User: The target is an SMI1/KNR4 family protein from Acinetobacter, possibly just one domain of it.

Target sequence: MPFPLDEKFITAAEQQLGFTFPKKYKAKMQIENGGEFGISFSDEYEDGDDIEPWWLFSFQDTSDVKRTKRTMNHLIAENKTIREIEGFPENSIAIAYNHTGDYLLMRAEESLQLSEEIYLRRHEYSDFISLAANSIEDFLAQ

Starting minibinder: MKIKLKKLSKKRLEMIAFFAKALAKRFKDVKNIDDLSAEEIKKKIKESKDEAEKYFKGKGFSESDLAFLQNFARMVVDKIKDKYPD

This is the structural model for those sequences.
């Protein structure tokens, strides 16, 4: 279960990554650091509406041993390897994954400010990135 | 509400079985997972994943199959961290 996050840990992550996270995403992560979500991406070739499990990467929280273990797969550590994937978009940070190899990401265009929009990168269509939601709030409300 | 995992190929089921064996091997002498640090847990899972990747390299497995294994290993980490609620 996710837990509240002190903003100082987000600031630390921004300094390590060299990007600034968008306002709505930071507000969400301060209330609930990470989480598991069921999101439906209906596929014309499959029966019914299926809910696909997604996991948000947490920010590292080192306030105690329990929090350190709870955030052991934090965003910084995971992005270190994800961003090395061939063809992974530059100026992008992965914020969530599913069990089949896909990622949700935020992108920065001409600045180091990541935008509110959430993009889907399907591994099986690695050159295709689509808009999944206009913000983390909209994504989680689906 | 129903949650549906995508249909798994025979290759991916074989990868999961191998990975599970590699995990069991590395955790067999662990009496209490709470005795392990975050680094030790991550290392055991990473080593198990790396062993599976090495075994299946060159056996007709695609990059998509390897991406699946990578994220499956992440899911295992997420399930273990659920032992540390707020």
């Amino acid at each position: 279960m996710p837990f509240p996050l002190d903003e100082k840990f987000i600031t630390a992550a921004e300094q390590q990554l060299g990007f600034t996270f968008p306002k709505k995403y930071k507000a969400k992560m301060q209330i609930e650091n990470g989480g598991e979500f069921g999101i439906s991406f209906s596929d014309e070739y499959e029966d019914g509406d299926d809910i696909e499990p997604w996991w948000l990467f947490s920010f590292q929280d080192t306030s105690d041993v329990k929090r350190t273990k709870r955030t052991m797969n934090h965003l910084i550590a995971e992005n270190k390897t994800i961003r090395e994937i061939e063809g992974f978009p530059e100026n992008s940070i992965a914020i969530a994954y599913n069990h089949t190899g896909d990622y949700l990401l935020m992108r920065a265009e001409e600045s180091l400010q990541l935008s509110e929009e959430i993009y889907l990168r399907r591994h099986e269509y690695s050159d295709f990135i689509s808009l999944a939601a206009n913000s983390i709030e909209d994504f989680l409300a689906q | 509400m129903k949650i549906k995992l995508k249909k798994l190929s025979k290759k991916r089921l074989e990868m999961i079985a191998f990975f599970a064996k590699a995990l069991a091997k590395r955790f067999k002498d662990v009496k209490n997972i709470d005795d392990l640090s975050a680094e030790e847990i991550k290392k055991k899972i990473k080593e198990s994943k790396d062993e599976a990747e090495k075994y299946f390299k060159g056996k007709g497995f695609s990059e998509s199959d390897l991406a699946f294994l990578q994220n499956f290993a992440r899911m295992v980490v997420d399930k273990i961290k659920d032992k540390y609620p707020d």

Expert: All the structures and binding effects described here come from computational prediction, not from laboratory measurement.

User: What happens with asparagine in place of the binder's Lys7?

Expert: It is predicted to be tolerated. Lys7 lies in a loop near the binder's N-terminus and has no lasting contact with the target, and asparagine only grazes the target's Thr100. A little extra packing appears elsewhere, but with no net gain, so the starting design remains the reference, the best design so far.

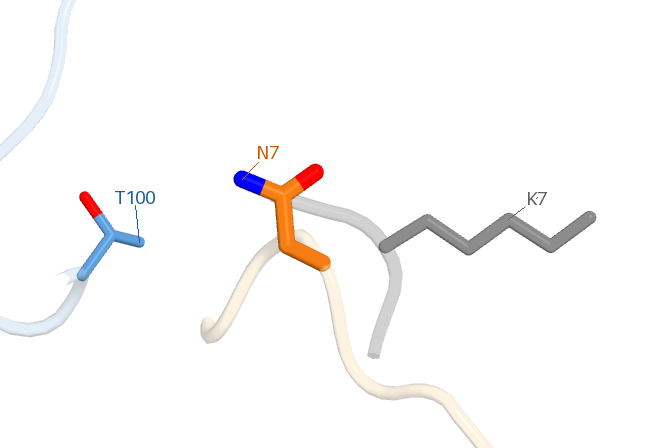
Asparagine (orange) in place of binder Lys7 (gray), with the target's Thr100 (blue). Dashes in these pictures mark polar contacts in a single prediction; the text counts only contacts that most of the models share.

User: And threonine in place of Ala38?

Expert: The mutant scores below the reference. Ala38, in the binder's second helix, rests against the target's Lys69 and Met72. Threonine keeps both contacts, but binder Ile80 comes away from Met72. The branched side chain may be too large for a spot where the two proteins sit close together.

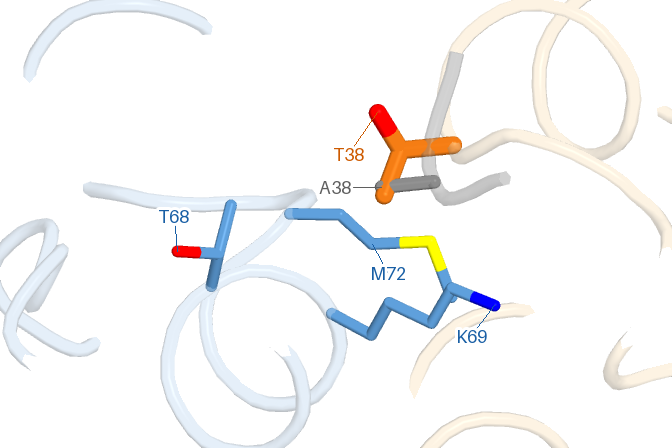
Threonine in place of binder Ala38, with the target's Thr68, Lys69 and Met72.

User: What does asparagine in place of Lys2 do?

Expert: Predicted binding is essentially unchanged. This lysine, in the N-terminal loop, only brushes the target's Ile51, and asparagine finds no regular partner. There seems to be little here to lose.

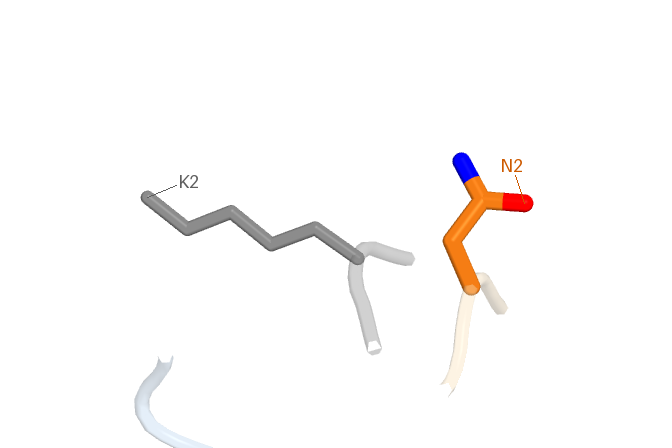
Asparagine in place of binder Lys2, with the old binder laid onto the new pose and no target residue close enough to draw.

User: How does isoleucine in place of Leu36 fare?

Expert: It is predicted to weaken binding. This loop residue hydrogen-bonds to the target's Lys69 through its backbone, and isoleucine does the same. Farther off, binder Asn71 stops packing against target Tyr103. Branching closer to the backbone could alter the binder's own packing, but the local contacts don't explain the result.

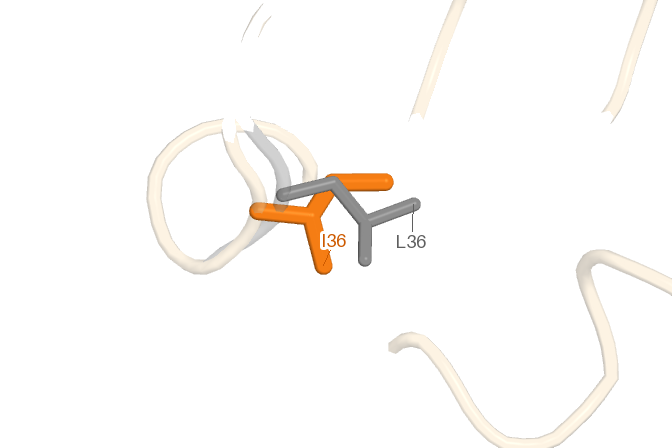
Isoleucine in place of binder Leu36, with no target residue close enough to draw.

User: What about leucine in place of Arg74?

Expert: The predicted effect is neutral. From the third helix, Arg74 packs against the target's Phe57, Ile82 and Tyr97, forms a salt bridge with Glu78, and hydrogen-bonds to Thr81 and Tyr103. Leucine gives up those polar side-chain links and the Ile82 contact, yet lies against Phe57, Glu78 and Tyr97 and keeps a backbone hydrogen bond to Tyr97. This suggests that covering the aromatic patch matters more than carrying a charge. Arginine stays in the reference.

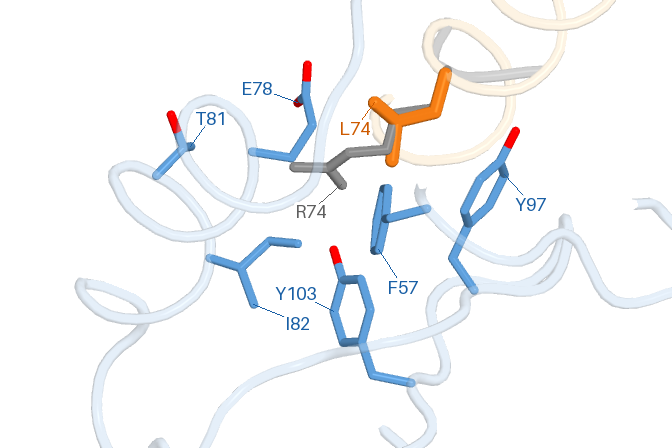
Leucine in place of binder Arg74, with the target's Phe57, Glu78, Thr81, Ile82, Tyr97 and Tyr103.

User: And glutamine in place of Asp78?

Expert: That is predicted to be damaging. The binder's Asp78, also in the third helix, packs against the target's Trp55 and Tyr97 and hydrogen-bonds to Asn73 and Tyr97. Glutamine retains only the Trp55 contact, and binder Met75 loses its backbone hydrogen bond to Tyr97 too. The short carboxylate probably has a reach and geometry that the longer, neutral amide cannot match.

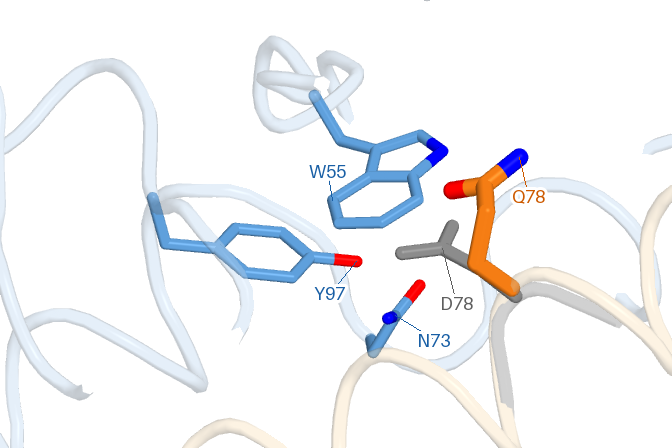
Glutamine in place of binder Asp78, with the target's Trp55, Asn73 and Tyr97.

User: What is the effect of methionine in place of Lys2?

Expert: The mutant scores level with the reference. Like lysine, methionine just skims the target's Ile51, so trading the charge for a flexible hydrophobic chain adds no real packing.

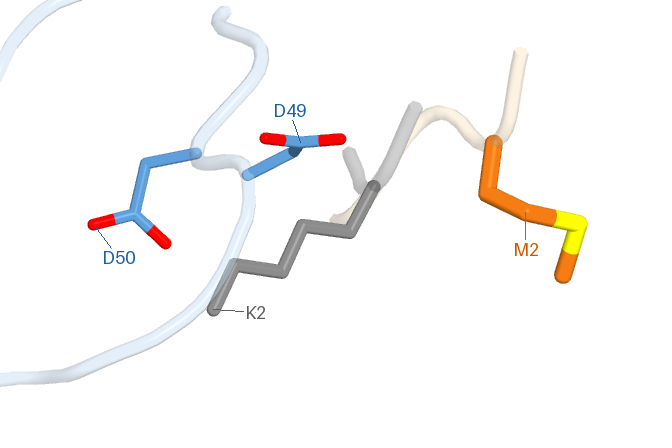
Methionine in place of binder Lys2, with the target's Asp49 and Asp50.

User: How about tryptophan in place of Lys81?

Expert: Predicted binding is weaker. Lys81, at the end of the third helix, packs against the target's Arg70, bonds to it through the backbone and hydrogen-bonds to Asn73. Tryptophan leans on the target's Lys69 and Arg70 but makes neither hydrogen bond, and binder Ile80 loses touch with target Met72. The large, rigid ring may keep this end of the helix from settling onto the target.

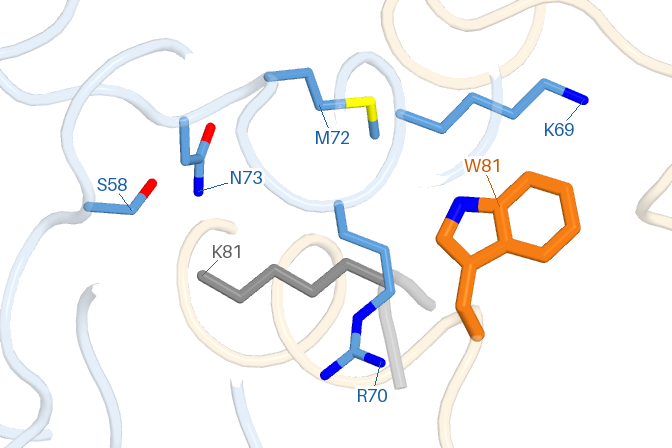
Tryptophan in place of binder Lys81, with the target's Ser58, Lys69, Arg70, Met72 and Asn73.

User: What comes of aspartate in place of Glu63?

Expert: The mutation is predicted to be tolerated. Glu63, early in the third helix, makes a backbone hydrogen bond to the target's His123. Aspartate keeps the charge but has only a glancing contact with the histidine, so that bond appears dispensable.

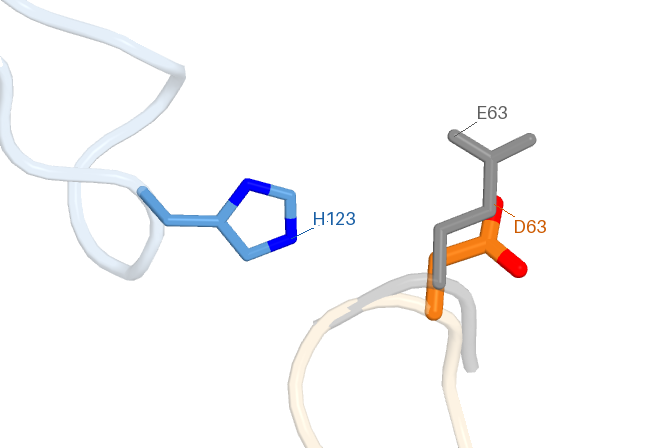
Aspartate in place of binder Glu63, with the target's His123.

User: And phenylalanine in place of Lys81?

Expert: The predicted effect is strongly negative. The mutant cannot be placed on the target with confidence, so no new contacts can be described. Phenylalanine cannot reproduce lysine's hydrogen bond to the target's Asn73 and, like tryptophan, brings a stiff ring that may not fit. Why it does worse than the larger ring is unclear.

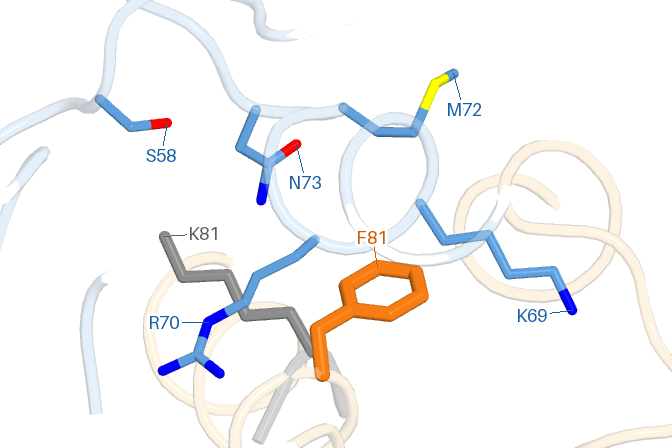
Phenylalanine in place of binder Lys81, with the target's Ser58, Lys69, Arg70, Met72 and Asn73.

User: What does tyrosine in place of Lys2 give?

Expert: No appreciable change in predicted binding. A faint contact with the target's Ile51 gives way to an equally faint one with Glu36. Charged, polar, hydrophobic and aromatic side chains all behave alike here, as expected for a position on the fringe of the interface.

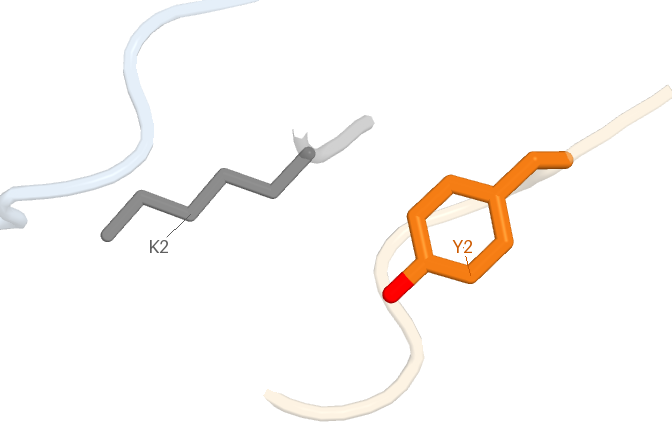
Tyrosine in place of binder Lys2, with the old binder laid onto the new pose and no target residue close enough to draw.

User: How does leucine in place of Glu63 compare?

Expert: It scores about the same as the reference. The backbone hydrogen bond to the target's His123 again fades to a light touch, and binder Lys79 loses its salt bridge with target Glu36. Neither those links nor the negative charge at binder position 63 seems essential.

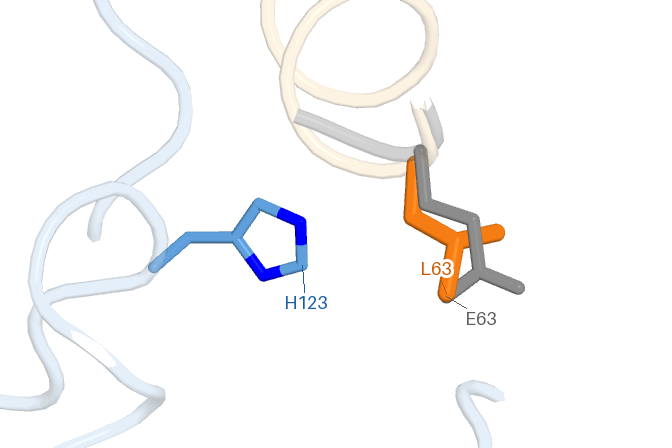
Leucine in place of binder Glu63, with the target's His123.

User: What about tyrosine in place of Phe61?

Expert: This is predicted to be advantageous, and the mutant becomes the reference. The position lies in the loop before the third helix, and neither ring makes sustained contact with the target. Nearby, binder Ser64 gains a hydrogen bond to the target's His123 as Glu63 loses its own, and binder Asn71 stops packing against target His99. The added hydroxyl may act indirectly by adjusting how the helix begins, though the contacts don't establish that.

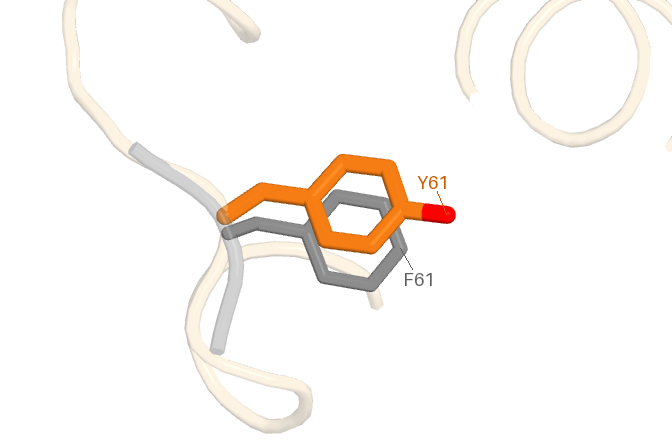
Tyrosine in place of binder Phe61, with no target residue close enough to draw.

User: With Tyr61 carried forward, what does leucine in place of Ala38 do?

Expert: It is predicted to weaken binding severely. Alanine fits against the target's Lys69 and Met72, whereas the leucine mutant has no reliable bound arrangement. Together with the milder setback from threonine, this points to a tight space where a larger side chain costs more.

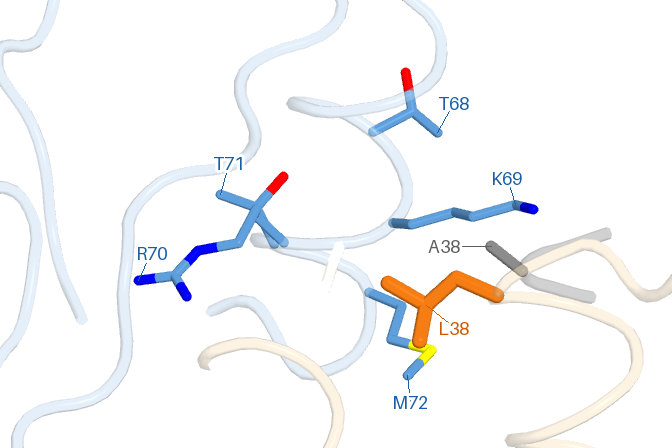
Leucine in place of binder Ala38, laid onto the earlier design's pose, with the target's Thr68, Lys69, Arg70, Thr71 and Met72.

User: And phenylalanine in place of Tyr84?

Expert: Predicted binding holds steady. In the reference, this tyrosine in the C-terminal loop lies against the target's Lys69. Phenylalanine keeps that contact and also meets Arg70, while binder Ile80 slips off target Met72. The hydroxyl seems unnecessary, probably because either ring can rest along those long basic side chains. Tyrosine is retained.

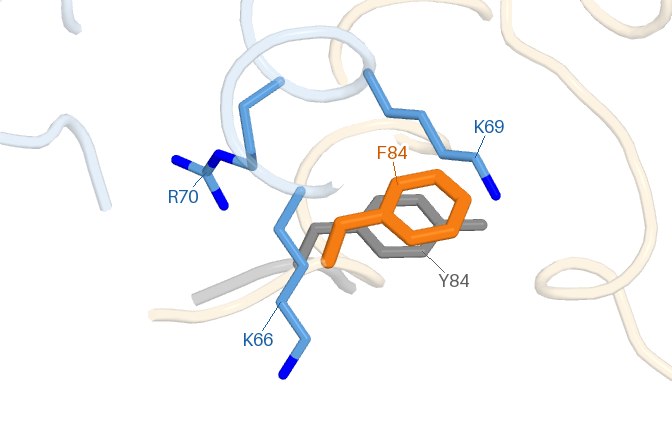
Phenylalanine in place of binder Tyr84, with the target's Lys66, Lys69 and Arg70.

User: What happens with glutamate in place of Asn71?

Expert: The mutant scores far below the reference. Midway along the third helix, Asn71 nestles against the target's Tyr97, Gly101 and Tyr103, hydrogen-bonding to Tyr103 and to the backbone of Asn98 and Asp102. Glutamate keeps only the Gly101 contact, and binder Ser64, Phe68 and Arg74 each lose a contact as well. An amide can both donate and accept hydrogen bonds, whereas a carboxylate only accepts, so the longer, charged residue probably cannot satisfy this site.

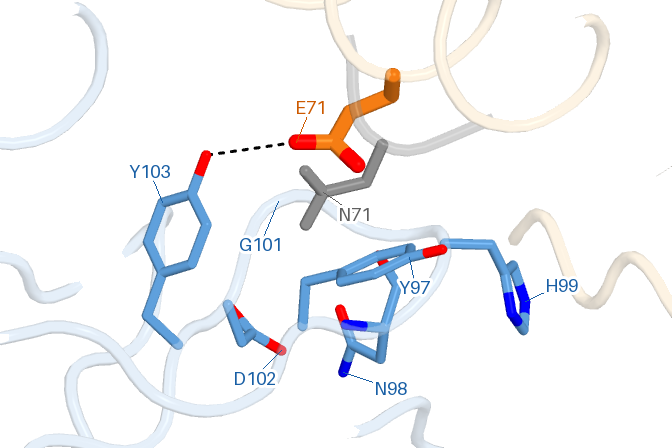
Glutamate in place of binder Asn71, with the target's Tyr97, Asn98, His99, Gly101, Asp102 and Tyr103.

User: How does tyrosine in place of Arg12 fare?

Expert: The predicted effect is negative. Arg12, in the first helix, packs against the target's Thr100 in the reference, while tyrosine only brushes Thr100 and His123. The flexible arginine may reach the surface more easily. Its charge may also suit the area, since it pairs with target Glu124 in the starting design.

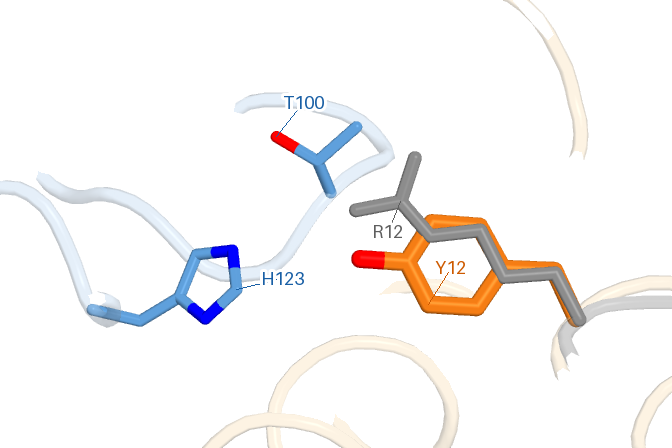
Tyrosine in place of binder Arg12, with the target's Thr100 and His123.

User: What about valine in place of Ile80?

Expert: It is predicted to be tolerated. Both side chains pack against the target's Met72 from late in the third helix, so the smaller hydrophobic group appears sufficient. With no gain, isoleucine stays.

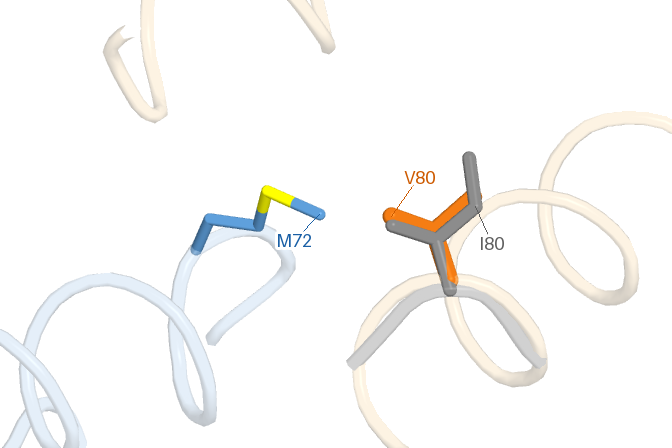
Valine in place of binder Ile80, with the target's Met72.

User: And glycine in place of Lys81?

Expert: This is predicted to strengthen binding, and the mutant becomes the reference. Lysine's packing on the target's Arg70 and its hydrogen bond to Asn73 disappear, leaving glycine in only slight contact with Lys69, Arg70 and Met72. However, binder Ala38 now reaches target Thr68, and binder Arg74 and Asp78 gain contacts with target Asn73. Removing the side chain may let the binder settle closer, which would also fit the poor showing of both aromatic rings here. Losing a positive charge beside a basic patch could contribute, but cannot be the whole explanation, as those rings are also uncharged.

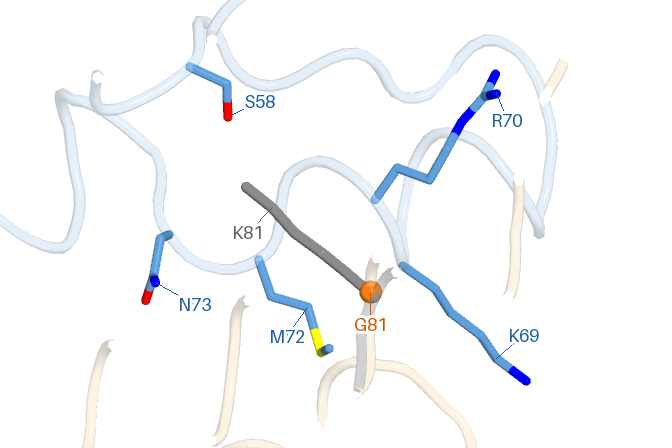
Glycine in place of binder Lys81, with the target's Ser58, Lys69, Arg70, Met72 and Asn73.

User: Which design is best overall?

Expert: The one combining tyrosine in place of Phe61 with glycine in place of Lys81. It scores far above the starting design, and its interface is predicted with confidence.

Its sequence is: MKIKLKKLSKKRLEMIAFFAKALAKRFKDVKNIDDLSAEEIKKKIKESKDEAEKYFKGKGYSESDLAFLQNFARMVVDKIGDKYPD

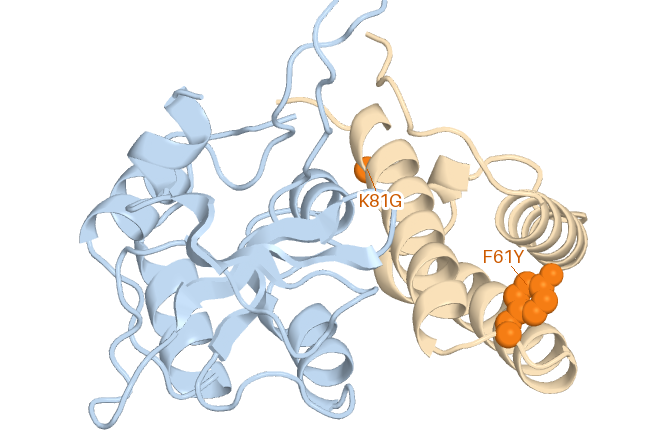
The final complex, with the target in pale blue, the binder in pale orange and side chains that differ from the start as orange spheres.

User: So what does this target want from a binder?

Expert: The predictions favor a helix laid across the target's Trp55, Phe57 and the stretch from Tyr97 to Tyr103, anchored by short polar side chains: the amide of binder Asn71 and the carboxylate of Asp78. Binder position 74 covers the aromatic patch with either arginine or leucine.

Around the target's Lys69 to Asn73, they favor a close fit, with alanine at binder position 38, glycine at 81, isoleucine or valine at 80 and an aromatic ring at 84. Elsewhere in the binder, Leu36 and Arg12 are worth keeping and tyrosine is preferred at 61, while positions 2, 7 and 63 accept the mutations tried.

The predictions argue against added bulk at binder position 38, aromatic rings at 81, isoleucine at 36, tyrosine at 12, and longer side chains that disrupt the hydrogen bonds at 71 and 78.